# Substitutions in a minibinder against sporulation initiation phosphotransferase B

The target was sporulation initiation phosphotransferase B from Fervidibacillus, possibly a single domain of the protein, and the starting design was a helical minibinder of 71 residues.

Target sequence: MKNWEPIELLRHVRHEWLNKLQLIQSYLSVGNEKRALEIIDETIFECKQEANLSNLPFRKLSTFLLTYPFQTYPILLKYEVNGDGTADGTLDEKLFSWFQQFLKNMNEVVSIGEENELYIMMEVMNKQIRIFIHFTGLIRDSKRIEFFLKQTEDFFTIENVQFNHETLQFSLVV

Starting binder sequence: DWIFREARFYIRFFSRRAARKGPTKEQREVFEKIRNMDPEELRDFLKNYSTDDPRLRRFIRSLASILRSES

Here is the predicted structure of the unmutated complex.
Amino acid sequence: MKNWEPIELLRHVRHEWLNKLQLIQSYLSVGNEKRALEIIDETIFECKQEANLSNLPFRKLSTFLLTYPFQTYPILLKYEVNGDGTADGTLDEKLFSWFQQFLKNMNEVVSIGEENELYIMMEVMNKQIRIFIHFTGLIRDSKRIEFFLKQTEDFFTIENVQFNHETLQFSLVV
Amino acid sequence: DWIFREARFYIRFFSRRAARKGPTKEQREVFEKIRNMDPEELRDFLKNYSTDDPRLRRFIRSLASILRSES
Repeated sequence: MKNWEPIELLRHVRHEWLNKLQLIQSYLSVGNEKRALEIIDETIFECKQEANLSNLPFRKLSTFLLTYPFQTYPILLKYEVNGDGTADGTLDEKLFSWFQQFLKNMNEVVSIGEENELYIMMEVMNKQIRIFIHFTGLIRDSKRIEFFLKQTEDFFTIENVQFNHETLQFSLVV
Repeated sequence: DWIFREARFYIRFFSRRAARKGPTKEQREVFEKIRNMDPEELRDFLKNYSTDDPRLRRFIRSLASILRSES
């Protein structure tokens, strides 16, 4: 587990905000107010999802996902957290361990320099969790991912697996 | 309705990804057209739609695959 110093986290948060604000400023400086507003709306949405994630009873998982962008990985991570947020907090370690292994495997098998994006939607309601995962990019080692997904069946119900060299999509029922 | 939960999730995911990157006119039009389609309309659309946009092509293939899986 990466052990973060507080000043290190603050530095990363500052850099992320500067990048967003500079992009907005760039569009405004060329008179494209519509595009600037779209970026503002997306930024607000992302902040709301970060808050929703932080409010889950999953301290390890939430910290891992929130700090994932602070490291230089070939996969861009995005997420949504929907529902009332009621969950069994004892699942934190199991979910964290699975996501840590999943992202480790994915980051090692994707083609660097491609647009590799991973989208995670967590539905957390009535102490039930369903997680929808969708990846787009380029996967160099399909067999390693197939093996990992087979191992996942020991921990969670996995549904609707669809996989080729450019996409991976499936759901977890926790 | 619940049968197509993953299809609706994937449409939302791709739509938000495009919004982050500045959607093309073609992308915007596709999102507006499919947003309220029922599953049968959506299957017909996906069978007949052709595009040179590589991201839309990938989206069309993925969504078609999801709909086959959910039926």

The site lay largely on the target's β-strands, where Y119, M121, F132 and H134 offered a surface for packing. Acidic residues, including E42, E115, E117, E123 and E166, accompanied this patch, along with the basic R35 and K78. The binder met the site mainly through helix 1, with further contacts from helix 4.

All structures and binding outcomes described here were computational predictions, and none was measured. Each trial was made on, and compared with, the best design so far, termed the template.

## Trial 1: R5S

Binder R5, early in helix 1, lay against target E123 and formed a salt bridge with it. Its replacement by serine was predicted to be neutral, and the template was retained. The short serine only grazed target M121 and E123, suggesting that the salt bridge had contributed little.

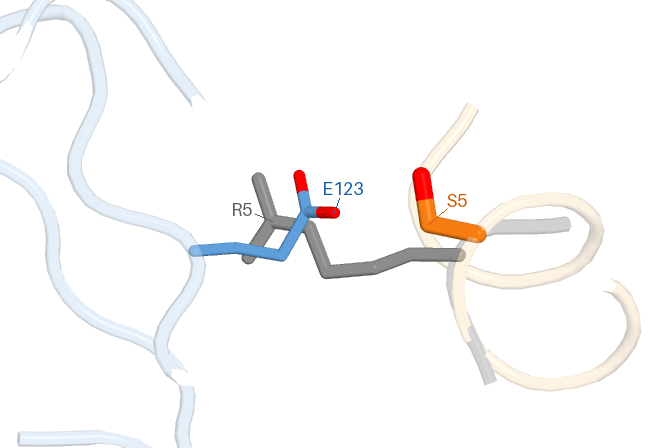
R5S beside target E123, with the old binder laid onto the new pose; in the close-ups the old side chain is gray, the new one orange and target residues blue. Here and below, any dashes link polar atoms that lie close in one sampled model; the text follows the consensus of the predictions, so the two can differ.

## Trial 2: F13Y/G22Y

Tyrosines replaced binder F13, which packed against target Y119 and H134 from helix 1, and the loop residue G22, which lightly touched target R35. The pair was predicted to be deleterious and was discarded. The variant could not be placed reliably on the target, so contacts offered no explanation, and this trial alone could not assign the loss to either substitution.

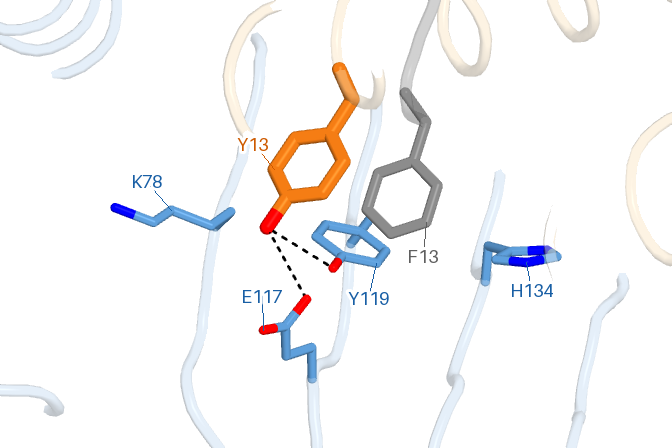
F13Y with target K78, E117, Y119 and H134.

## Trial 3: F13I/K21D

Here binder F13, resting on target Y119 and H134, became isoleucine, while K21, which formed salt bridges from the end of helix 1 to target E115 and E117, became aspartate. The predicted effect was neutral, leaving the template unchanged.

Isoleucine kept both packing partners, whereas D21 brought a negative charge close to target E115. The binder shifted, its R17 losing the salt bridge to E115 and the packing against E117, and its A19 losing a backbone hydrogen bond to target R35. An aliphatic side chain could apparently supply the packing at position 13, although opposing effects of the two substitutions may have cancelled.

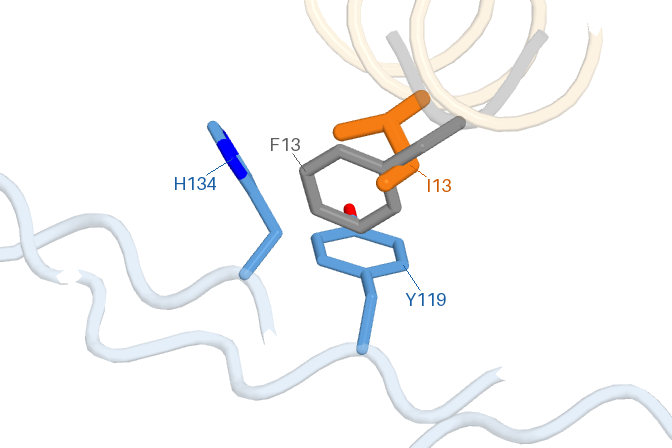
F13I with target Y119 and H134.

## Trial 4: R20E

In helix 1, binder R20 formed a salt bridge with target E117, packed against E42 and made a backbone hydrogen bond to R35, while lying near the similarly charged K78. Reversing its charge with glutamate was predicted to be neutral, and the substitution was not kept.

E20 preserved the backbone bond and paired with K78, but now lay near the target's acidic E42 and E46. As the binder shifted, its F13 gained packing against K78, while the binder-to-target contacts F9–F132, R58–E166 and I66–Q169 were lost. In these mixed surroundings, either charge probably met both attraction and repulsion.

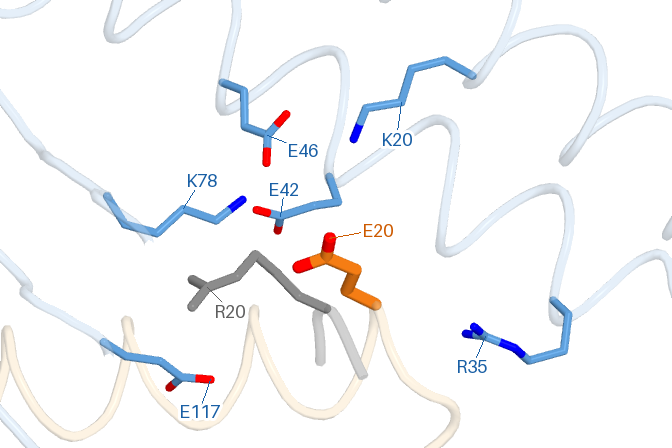
Binder substitution R20E with the target's K20, R35, E42, E46, K78 and E117.

## Trial 5: R20S/G22V

Serine replaced binder R20, removing the side chain that reached target E42 and E117, and valine replaced G22, which had skimmed target R35. Together they were predicted to be deleterious, and the template stood. No dependable binding geometry emerged. Since the arginine had been replaceable in trial 4, one possibility was that a branched residue strained the glycine's loop, but the short serine could also have been responsible.

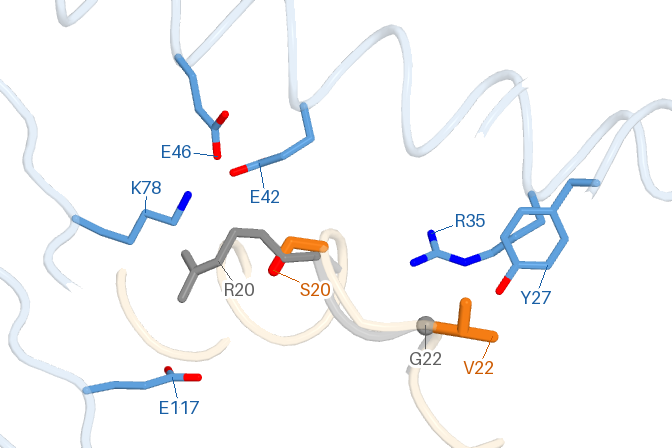
R20S/G22V laid onto the earlier design's pose, with target Y27, R35, E42, E46, K78 and E117.

## Trial 6: R17F

Binder R17 in helix 1 formed salt bridges with target E115 and E117 and packed against the latter. Phenylalanine at this position was predicted to be deleterious and was not adopted. The variant's placement was uncertain, but a rigid, nonpolar ring was probably a poor replacement for a flexible cation beside two carboxylates.

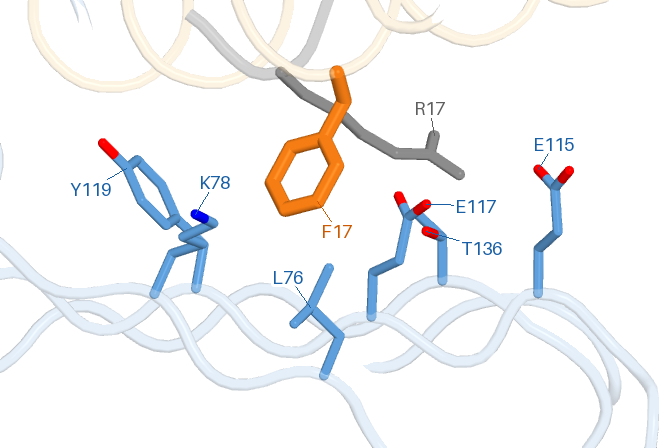
R17F with target L76, K78, E115, E117, Y119 and T136.

## Trial 7: S62Q/S65L

Two serines of binder helix 4 were changed: S62, in marginal contact with target H134, T167 and Q169, to glutamine, and S65, hydrogen-bonded to target Q162 through backbone and side chain, to leucine. The combination was predicted to be neutral, and neither was carried forward.

Q62 remained at the fringe of the same residues, L65 packed against Q162, and binder I66 lost its contact with Q169. The new packing may have roughly compensated for the lost interactions.

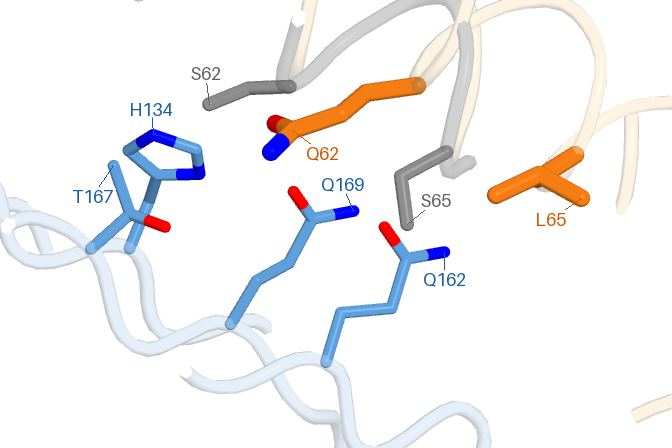
S62Q/S65L with target H134, Q162, T167 and Q169.

## Trial 8: F9R/R20Q

Binder F9 projected from helix 1 onto target Y119, M121 and F132. It was changed to arginine, and R20, the partner of target R35, E42 and E117, to glutamine. This variant was predicted to be deleterious and was set aside. Its contacts could not be established. Placing a charge on a largely hydrophobic patch was a plausible cause, although F9R was not tested alone.

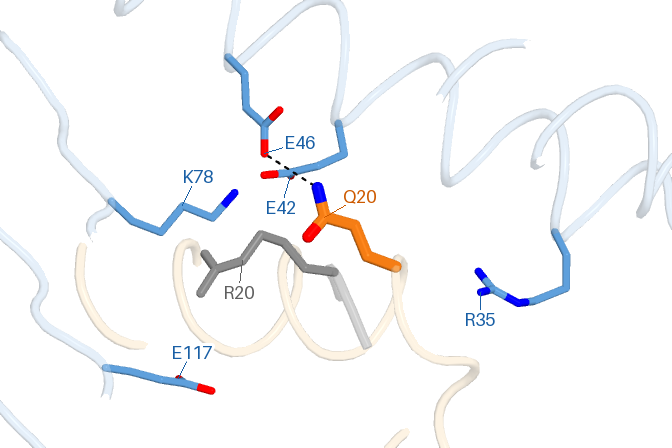
R20Q with target R35, E42, E46, K78 and E117.

## Trial 9: S69Q

In the loop after helix 4, binder S69 only brushed target N160 and Q162. Lengthening it to glutamine had a neutral predicted effect, so the template kept its serine. Q69 did pack against N160, but this peripheral contact appeared to add little.

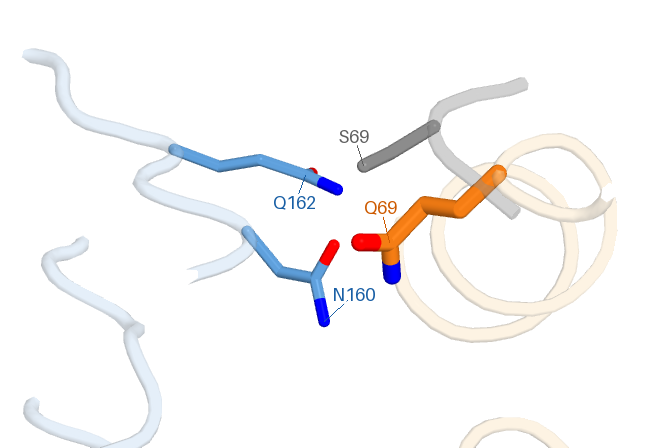
S69Q with target N160 and Q162.

## Trial 10: F13Y

This single substitution added a hydroxyl to binder F13, the ring lying against target Y119 and H134. It was predicted to be beneficial, and the variant became the template.

Y13 still packed against Y119 and now hydrogen-bonded to target E117. The binder moved, bringing its Y10 against target F132 and its S62 into hydrogen bonds with target Q169, at the cost of the binder-to-target contacts F9–F132, R17–E115 and A19–R35. Tyrosine probably suited this boundary between aromatic and acidic surfaces because it could engage both. The result also pointed to G22Y, alone or in combination, as the source of the loss in trial 2.

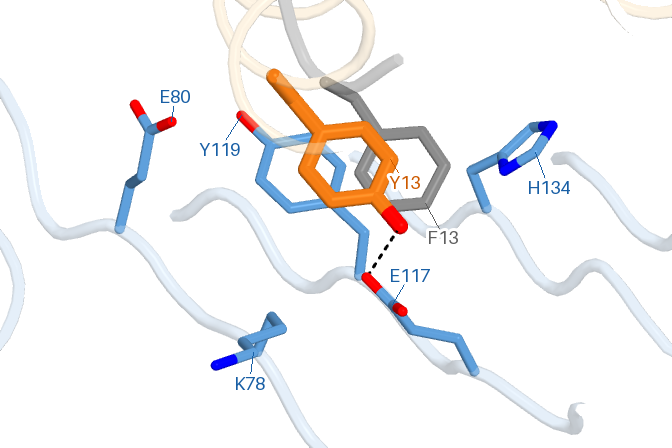
F13Y with target K78, E80, E117, Y119 and H134.

## Trial 11: Y13K

The template's Y13, hydrogen-bonded to target E117 and packed against Y119, was next replaced by lysine. The change was predicted to be strongly deleterious, and tyrosine was retained. No reliable model of the complex was obtained. Although lysine could in principle pair with E117, it probably lacked the nonpolar bulk that phenylalanine, isoleucine and tyrosine had each presented to Y119.

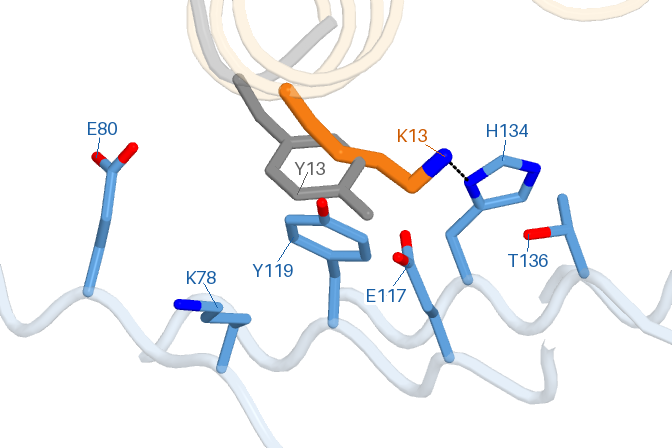
Y13K with target K78, E80, E117, Y119, H134 and T136.

## Trial 12: R16W/R58K

Tryptophan replaced binder R16 of helix 1, which lay against target E42 and F45 and formed a salt bridge with E42. Lysine replaced R58 of helix 4, which hydrogen-bonded to target T136 and paired with E166. A strongly deleterious effect was predicted, and both were discarded.

The binding arrangement was unresolved. R16W, which removed a charge and introduced a bulky ring, seemed the likelier cause, but a contribution from the more conservative R58K could not be excluded.

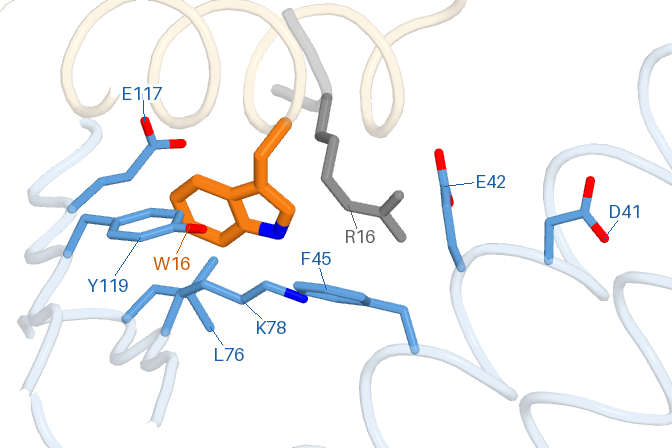
R16W with target D41, E42, F45, L76, K78, E117 and Y119.

## Trial 13: Y10D/A19P

Binder Y10 packed against target F132 and H134 and hydrogen-bonded to the histidine, while A19, further along helix 1, scarcely reached target R35 and E38. Their conversion to aspartate and proline, respectively, was predicted to be strongly deleterious, and the template was unchanged.

Without a trustworthy placement, two explanations remained open. Aspartate removed an aromatic ring from the packing surface, and proline, which lacks a backbone amide hydrogen, may have distorted the helix.

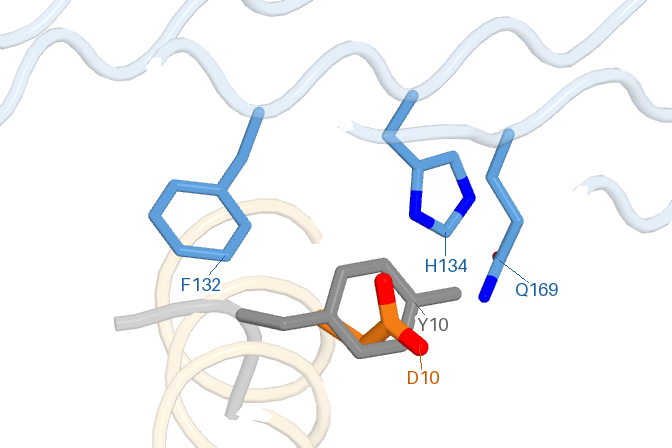
Y10D with target F132, H134 and Q169.

## Trial 14: Y10F/K21R

Phenylalanine at binder position 10 removed the hydroxyl that bonded to target H134, and arginine replaced K21, which in this template formed a salt bridge with target E115. The pair was predicted to be beneficial, and both substitutions entered the template.

F10 maintained the packing against target F132 and H134, suggesting that the ring mattered more than its hydroxyl. R21 lay against E115 and bridged to both E115 and E117, while binder R17 exchanged its salt bridge with E117 for a hydrogen bond to target T136. The broad guanidinium group of R21 may have spanned the two glutamates better than lysine, although neither substitution was isolated.

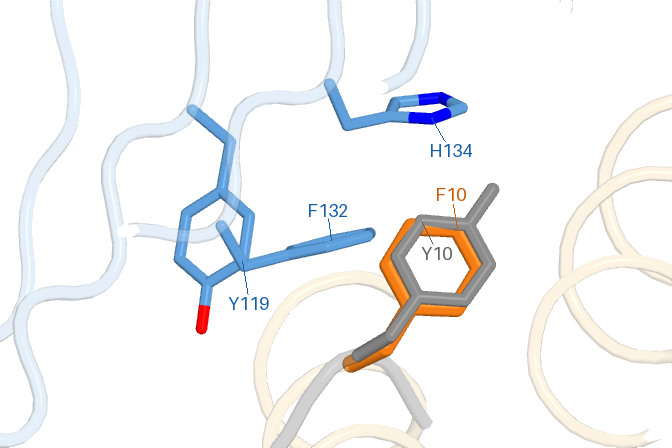
Y10F with target Y119, F132 and H134.

## Trial 15: F14Q/R17K

In helix 1, binder F14 made only glancing contact with target H134, whereas R17 packed against target E117 and T136 and hydrogen-bonded to T136. Replacing them with glutamine and lysine, respectively, was predicted to be strongly beneficial, and the variant became the template.

Q14 remained marginal, and K17 kept the E117 packing and the T136 hydrogen bond. Elsewhere, binder R16 gained packing against target E42, and binder S65 gained hydrogen bonds to target N160. Lysine, unlike the phenylalanine of trial 6, preserved a flexible cation, and the pair may have let both helices settle more favorably. The modest local changes did not, however, explain the size of the gain or show which substitution produced it.

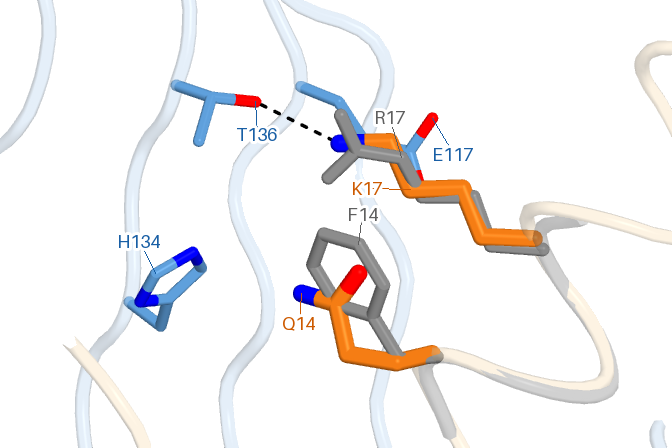
F14Q/R17K with target E117, H134 and T136.

## The final design: Y10F/F13Y/F14Q/R17K/K21R

The variant from trial 15 was the best overall. It was predicted to be a large improvement on the starting design, and its interface was modelled with confidence.

Final binder sequence: DWIFREARFFIRYQSRKAARRGPTKEQREVFEKIRNMDPEELRDFLKNYSTDDPRLRRFIRSLASILRSES

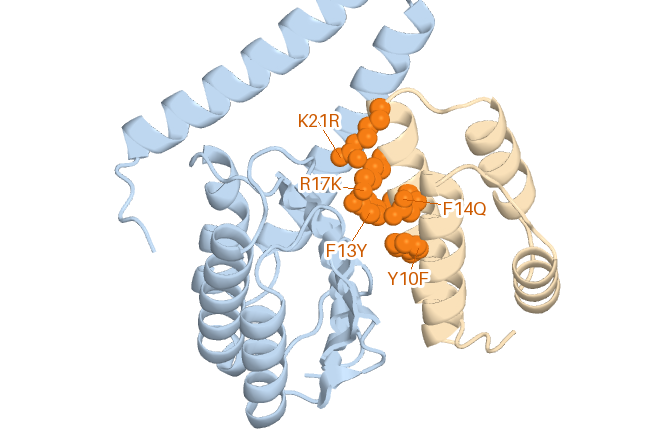
The whole final complex, with the target pale blue, the binder pale orange and the side chains of Y10F/F13Y/F14Q/R17K/K21R as orange spheres.

## What the predictions favored

The predictions favored an aromatic center on binder helix 1, with F9 against target M121, F10 against F132 and H134, and Y13 against Y119. The clearest single preference was for tyrosine at position 13, where the hydroxyl reached target E117.

Around this center, long basic side chains suited the acidic surface: binder R16 by target D41 and E42, K17 by E117 and T136, and R21 by E115 and E117. Support for K17 came only together with a polar Q14, and support for R21 only together with F10. Helix 4 supplied a second set of contacts, from R58 to target E166, S62 to Q169, and S65 to N160 and Q162. In the starting design, positions 5, 20, 62, 65 and 69 tolerated some substitutions without predicted gain.

The predictions disfavored lysine at binder position 13 and phenylalanine at 17. On the weaker evidence of paired substitutions, they also argued against charged residues at 9 or 10, tryptophan at 16, proline within helix 1 and larger residues in place of the loop glycine at 22.